Design review of a minibinder against an MgtE intracellular domain-containing protein

The target, a magnesium transporter MgtE intracellular domain-containing protein from Paenibacillus: MIKLNQYEYKEEYTYYMLQALREGDKEVFRKDFLNLHPTDQTEFFLSLDDNRRLRIYSFLHPTEFSEIFSELNPDMQKKIIVELDRKYAIDMLNELPSDDAADFFGLLTHKEADFFLTRMEKDAFL

The starting binder, 65 residues long: MTKEQAKRLLKIFTAISELEDKNEKLKAAGKENSPEFKRNMKIMQKLKEEASKLIEEIAKEEEAQ

Structure prediction before any mutation:
């Protein structure tokens, strides 16, 4: 596990992760990204634009993303949850302890919960 | 919403998602007219109605605040 603040080649490490993500090199990205300390994983994720985030969701298993999701503040959790495919989101939430998943849902208004039920299914083709 | 409402809602969403997966597999196997596919659709509709009722209860509580 690598902690980037203590890693001499931080800029190169980040550059190669971004390159692998940009080029769609899933296994190269996974090897380097999953070797990071969880805090660095979350910081890298938060630095990404919308298109890069969509690609990272396709490269990470729900279990792996649940560890990032749990570190996000509530406003960011609400933003990210609507970006996820509904199936992936439910699988990811079920990887959390049930009380943590309930704490997240407890933050939602009825409109936000309804949006998750009826309008949060992402149709990537529309 | 309360923690109990949140746990119940997540259980409903999970059950719907599992039935959607089963029906996607049935459709891929050419079985979308099968009794199992139709039964799954009926159960999903009831679960969606349960979720909607729970969301309405949450909405009333929010308006009372």
């Amino acid at each position: 596990m690598i902690k980037l603040n203590q890693y001499e080649y931080k800029e190169e490490y980040t550059y190669y992760m971004l390159q692998a993500l940009r080029e769609g090199d899933k296994e190269v990205f996974r090897k380097d990204f999953l070797n990071l300390h969880p805090t660095d994983q979350t910081e890298f994720f938060l630095s990404l634009d919308d298109n890069r985030r969509l690609r990272i969701y396709s490269f990470l298993h729900p279990t792996e993303f649940s560890e990032i999701f749990s570190e996000l503040n509530p406003d960011m959790q609400k933003k990210i949850i609507v970006e996820l495919d509904r199936k992936y989101a439910i699988d990811m939430l079920n990887e959390l302890p049930s009380d943590d998943a309930a704490d997240f849902f407890g933050l939602l208004t009825h409109k936000e919960a309804d949006f998750f039920l009826t309008r949060m299914e992402k149709d990537a083709f529309l | 919403m309360t923690k109990e409402q949140a746990k119940r809602l997540l259980k409903i969403f999970t059950a719907i998602s599992e039935l959607e997966d089963k029906n996607e597999k049935l459709k891929a196997a050419g079985k979308e007219n099968s009794p199992e596919f139709k039964r799954n659709m009926k159960i999903m509709q009831k679960l969606k109605e349960e979720a909607s009722k729970l969301i309405e209860e949450i909405a009333k509580e929010e308006e009372a605040q």

The site is a mostly helical surface. The binder's first helix lies across the target's hydrophobic Ile90, Leu93 and Phe105, with charged residues at the margins, and its second helix runs past the target's Leu117 and His110. Throughout, residues numbered up to 65 are the binder's, and higher numbers are the target's. All structures and outcomes here are computed predictions, untested by experiment.

Round 1 is S17N, and my read of the prediction is probably no real difference in affinity from the starting design. Ser17, in the first helix, rests against the target's Ile90. Asparagine keeps that contact, reaches Lys87 and hydrogen bonds to Arg86. An exposed hydrogen bond may be worth little more than the bonds to water it replaces. The starting design remains the running best.

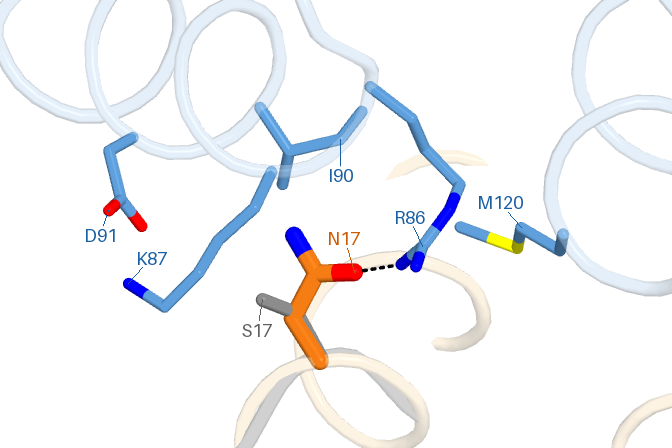
S17N near the target's Arg86, Lys87 and Ile90, with the old side chain in gray, the new one in orange and target residues in blue. Throughout, dashed lines are the polar contacts of just the one model drawn; the description keeps to bonds found in a majority of the models.

Round 2 makes the change E62L, and predicted binding is sharply reduced. Glu62, near the end of the second helix, sits against the target's Thr109 and His110 and hydrogen bonds to the histidine, including its backbone. Leucine cannot make such bonds, and the variant has no reliable modelled placement. This suggests a polar anchor that hydrophobic bulk cannot replace. The change is dropped.

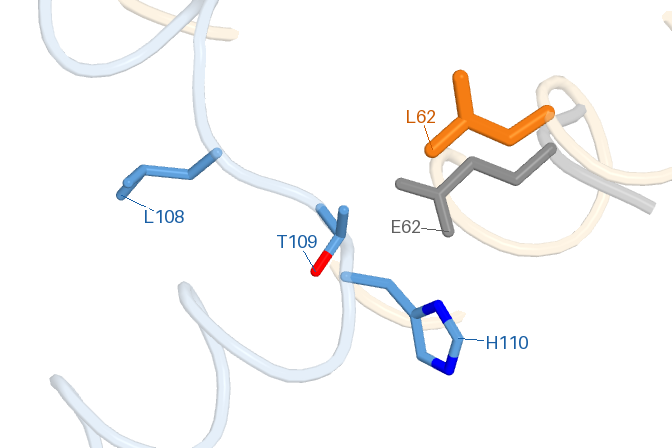
E62L laid onto the earlier design's pose, beside the target's Leu108, Thr109 and His110.

In round 3, the computed outcome for M1F/K7A against the running best is a large loss. Met1, in the binder's opening loop, touches the target's Phe105, Gly106 and Leu108, while Lys7 forms a salt bridge with Asp99 and leans on Ala102. The variant's position is too uncertain to read new contacts. A rigid ring may fit poorly where methionine can bend, and alanine gives up the charge pair, but the effects cannot be separated. Neither change is kept.

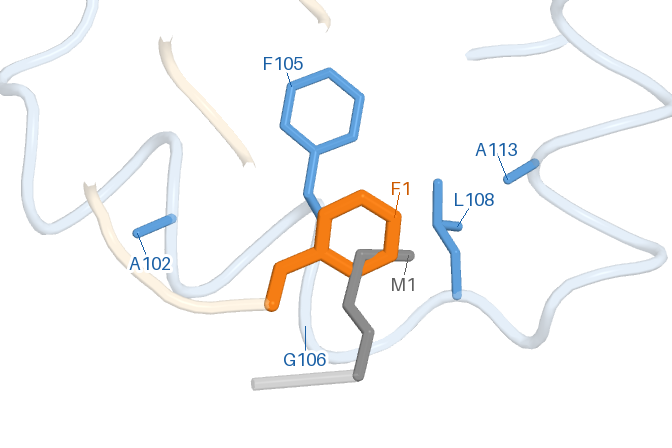
M1F with the target's Ala102, Phe105, Gly106 and Leu108.

Round 4 puts T14I on the binder, and predicted binding is flat against the running best. Thr14, in the first helix, hydrogen bonds to the target's Asn94. Isoleucine gives up that bond and packs against Ile90 and Asn94 instead. At this boundary between polar and hydrophobic surface, the exchange appears about even. Thr14 stays.

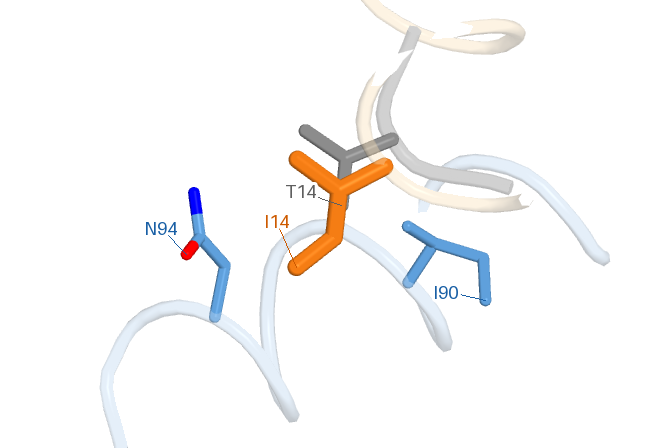
T14I beside the target's Ile90 and Asn94.

In round 5, the E62D variant's modelled affinity probably sinks below the running best. Aspartate retains the charge but is one carbon shorter. It only grazes the target's His110, losing the hydrogen bonds and the contact with Thr109. Charge alone seems insufficient here, since the carboxylate must also reach its partner. Glu62 is retained.

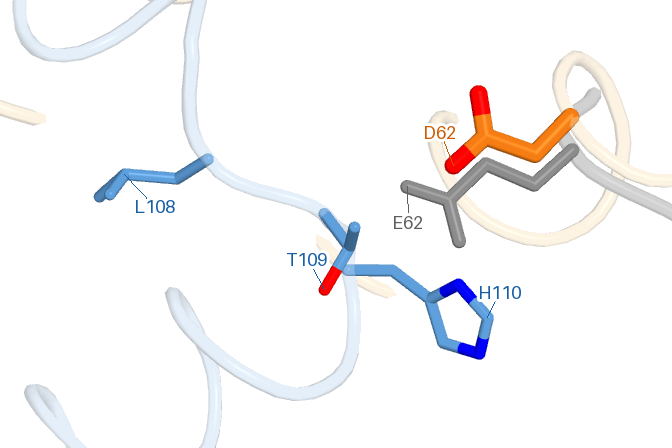
E62D with the target's Leu108, Thr109 and His110.

My read of the prediction for L10K, round 6, is probably a large loss in affinity. Leu10 projects from the first helix onto the target's Leu93 and Phe105. With lysine there, no dependable complex emerges. The likely cause is the cost of taking a charged group out of water and pressing it against a hydrophobic patch. The change is discarded.

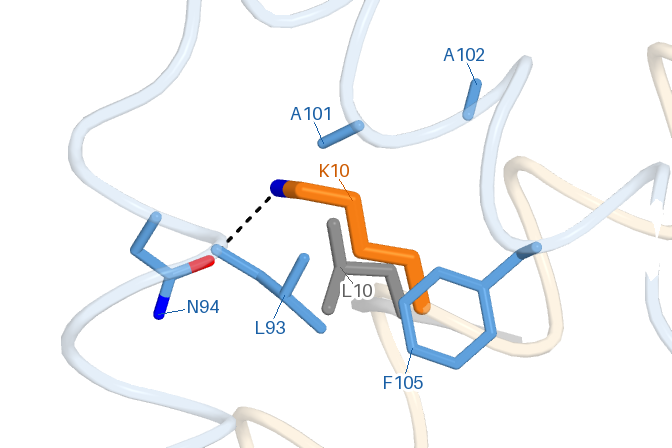
L10K among the target's Leu93, Asn94, Ala101, Ala102 and Phe105.

After A6P in round 7, computed binding is much reduced. Ala6, early in the first helix, lies against the target's Ala102 and Phe105. Proline touches Ala101 and Ala102 instead, and the whole binder shifts, with Met1 leaving Phe105 and Lys7 losing its salt bridge to Asp99. Proline lacks the backbone hydrogen that helical bonding uses, so it may distort this stretch. It is not carried forward.

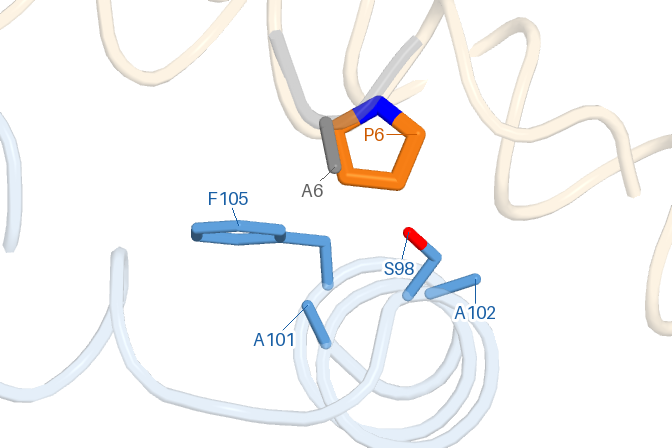
A6P with the old binder laid onto the new pose, near the target's Ser98, Ala101, Ala102 and Phe105.

For A6G in round 8, the predicted outcome against the running best is a wash. Without alanine's methyl group, the position scarcely meets the target's Phe105, and the binder's Leu9 also loses touch with that ring. The methyl therefore seems to contribute little, and proline's problem is more plausibly its shape than the loss of alanine's contacts. Ala6 stays.

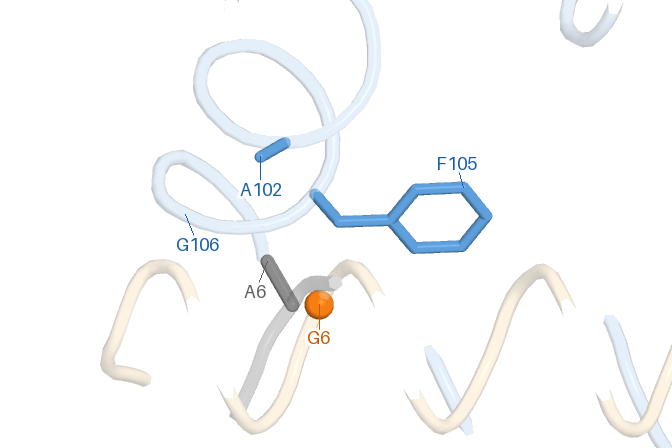
A6G beside the target's Ala102, Phe105 and Gly106.

Round 9 places F13N/A59G on the binder, and modelled binding is down against the running best. Phe13, in the middle of the first helix, spans the target's Ile90, Phe105, Phe116 and Leu117. The smaller, polar asparagine reaches only Leu117. In the second helix, glycine gives up most of Ala59's contact with His110. Vacating the hydrophobic center looks the likelier cause, although neither change is tested alone. Both are dropped.

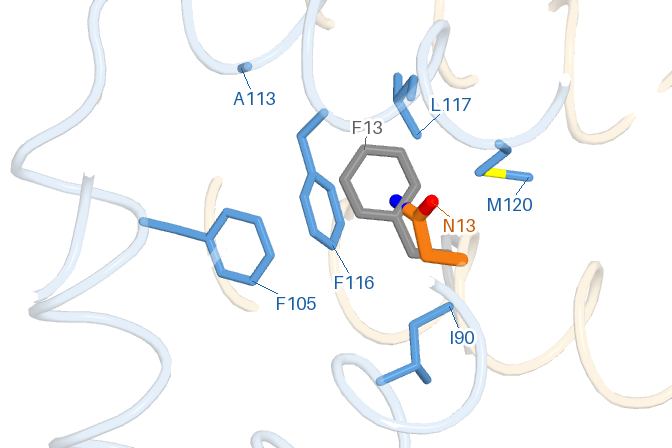
F13N among the target's Ile90, Phe105, Phe116, Leu117 and Met120.

In round 10, the K48M variant's predicted affinity probably rises above the running best. Lys48, in the second helix, hardly reaches the target's Leu117. Methionine settles against Leu117, Met120, Glu121 and Phe125. Nearby, the binder's Met41 now meets Phe125, and Glu20 and Met44 meet Ala124. A flexible, uncharged chain appears to suit this largely hydrophobic stretch, extending the interface toward the target's C-terminus. K48M is carried forward in the new running best.

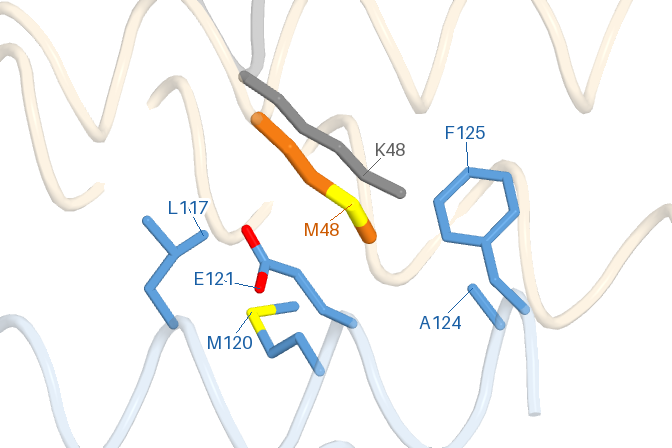
K48M with the target's Leu117, Met120, Glu121, Ala124 and Phe125.

Round 11 is I16L/S17N, and I read the prediction as probably a loss in affinity. Leucine touches the target's Met120 just as Ile16 does. Asn17 keeps serine's contact with Ile90 and adds hydrogen bonds to Arg86 and the backbone of Lys87. Elsewhere, the binder's Leu10 trades Leu93 for Ile90, and Met44 leaves Ala124. The contacts offer no clear explanation. S17N alone is neutral in round 1, which casts suspicion on I16L or the combination, but that comparison lacks Met48. Neither change is kept.

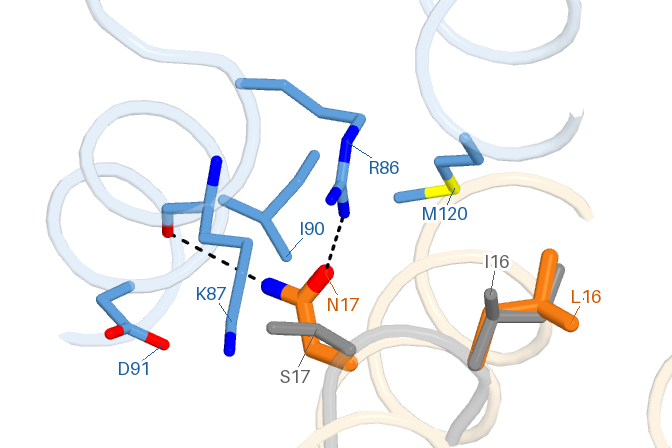
I16L/S17N near the target's Arg86, Lys87, Ile90 and Met120.

Predicted binding after K3E/L10F, round 12, is tentatively improved. Phe10 keeps leucine's contacts with the target's Leu93 and Phe105 and extends to Asn94 and Ala101. At the start of the same helix, Glu3 gives up lysine's contact with Ala102 and its salt bridge to Asp103, and sits near the like-charged Asp99. Lys7 also loses its salt bridge. Fuller packing by the aromatic ring plausibly outweighs these electrostatic costs, but the round does not isolate either change. Both enter the running best, alongside K48M.

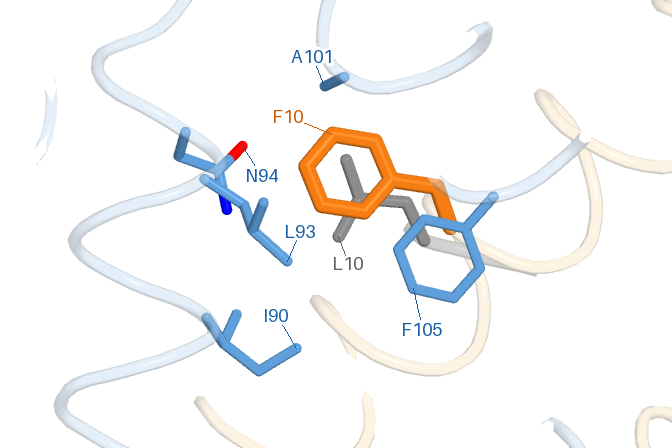
L10F among the target's Ile90, Leu93, Asn94, Ala101 and Phe105.

In round 13, the computed outcome for M41V/E62A, compared with the running best, is a large loss. Valine shortens the second-helix side chain that reaches the target's Phe125, and alanine removes the carboxylate that bonds to His110. The variant cannot be placed with confidence. Losing Glu62 would fit rounds 2 and 5, though M41V may contribute too. Both changes are dropped.

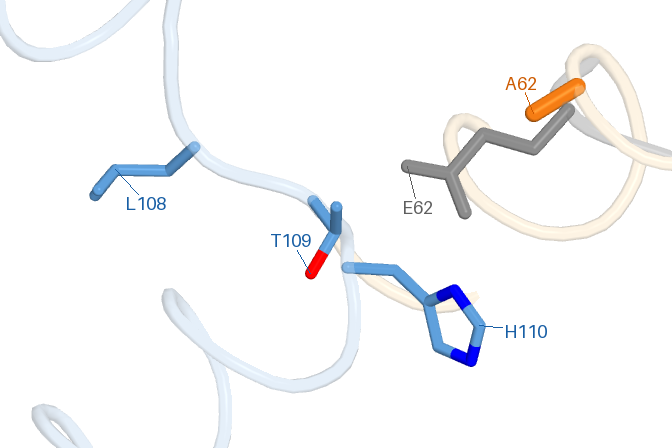
E62A laid onto the earlier design's pose, by the target's Leu108, Thr109 and His110.

Round 14 puts I55L on the binder, with predicted binding down against the running best. Ile55, in the second helix, fits against the target's His110, Ala113, Asp114 and Leu117. Leucine keeps the others but loses Leu117, and a salt bridge gained between the binder's Glu20 and Arg86 does not make up the difference. The two side chains are the same size, so isoleucine's branch near the backbone probably matches this surface better. Ile55 stays.

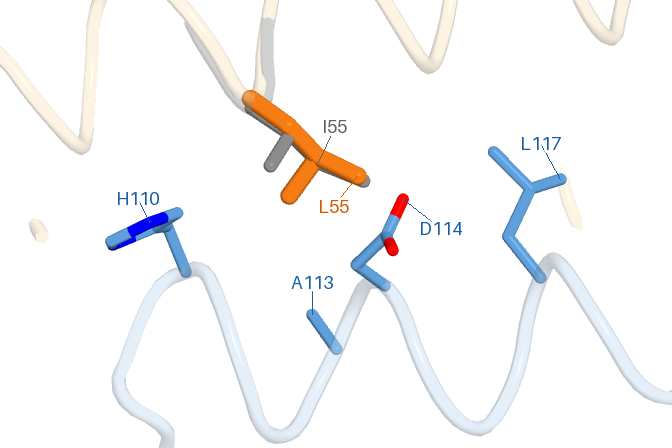
I55L with the target's His110, Ala113, Asp114 and Leu117.

In round 15, the E20I variant's computed affinity probably climbs above the running best. Glu20, in the first helix, pairs with the target's Arg86 in the starting design, but in the running best it rests on Ala124, close to the like-charged Asp123. Isoleucine removes that repulsion and packs against Arg86, Met120, Asp123 and Ala124. Arg86 also gains hydrogen bonds with the binder's Ser17 and a salt bridge with Asp21. Charge relief, added packing and the new polar contacts may all help. E20I joins the running best.

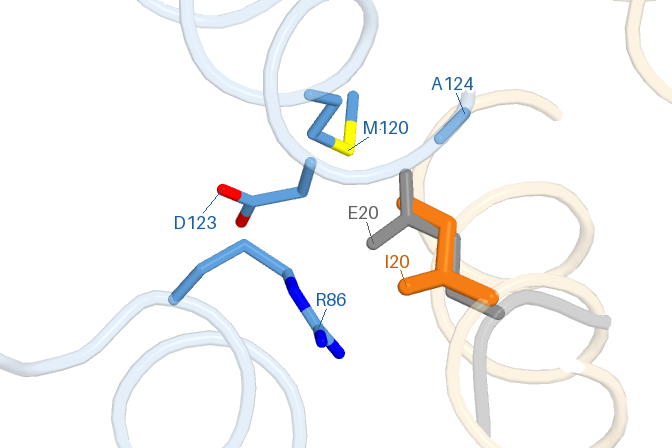
E20I among the target's Arg86, Met120, Asp123 and Ala124.

Round 16 is E62H, and my read of the prediction is probably a large loss in affinity. Glu62's hydrogen bonds to the target's His110 give way to a variant with no trustworthy placement. Histidine can hydrogen bond, but it is mostly neutral and holds its polar atoms in a rigid ring. Taken with the other substitutions here, this suggests a need for both glutamate's carboxylate and its length. The change is discarded.

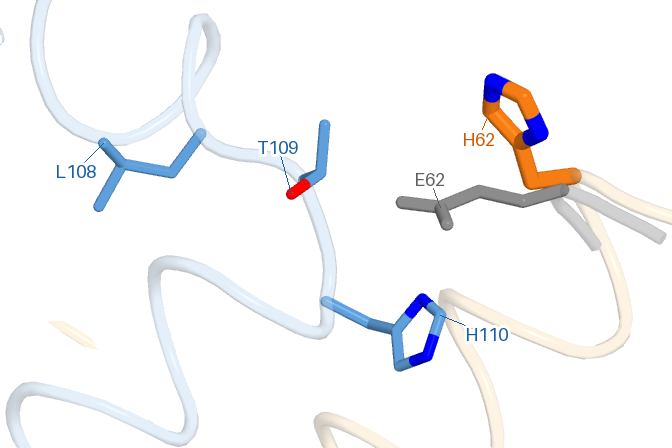
E62H laid onto the earlier design's pose, next to the target's Leu108, Thr109 and His110.

The best design overall comes from round 15 and carries K3E/L10F/E20I/K48M. It is predicted to bind far better than the starting design, with a confidently modelled interface.

Its sequence: MTEEQAKRLFKIFTAISELIDKNEKLKAAGKENSPEFKRNMKIMQKLMEEASKLIEEIAKEEEAQ

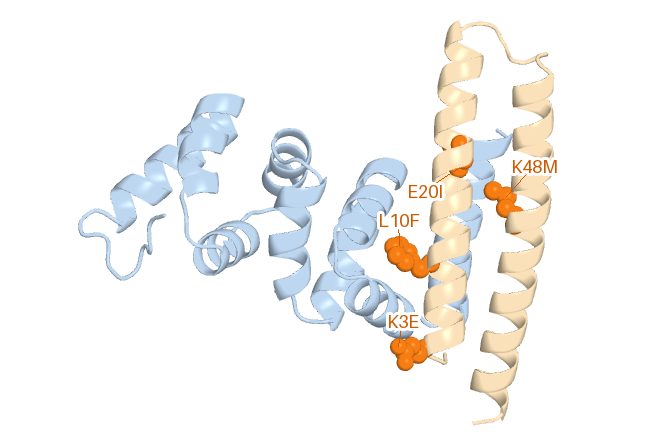
The whole final complex, with the target in pale blue, the binder in pale orange and the side chains that differ from the start as orange spheres.

For this target, the predictions favor a broad hydrophobic face with a precise polar anchor at one end. The anchor is the binder's Glu62, bonded to the target's His110, and every variant that replaces it fares worse. The center favors large hydrophobic side chains, with Phe10 over Leu93 and Phe105 and Phe13 against Phe105, Phe116 and Leu117, although the evidence for each phenylalanine comes from paired changes. Position 55 prefers isoleucine to leucine. Toward the target's Met120, Ala124 and Phe125, methionine at 48 and isoleucine at 20 do better than the charged residues they replace.

The margins look more forgiving, accepting glycine at 6, isoleucine at 14 or asparagine at 17 as single changes without predicted benefit. The predictions argue against lysine at 10, proline at 6 and an acid at 20 crowding the target's Asp123. They also disfavor M1F/K7A, F13N/A59G and I16L/S17N as pairs. Extra hydrogen bonds or salt bridges at the rim appear to offer less than well-fitted hydrophobic packing with Glu62 left in place.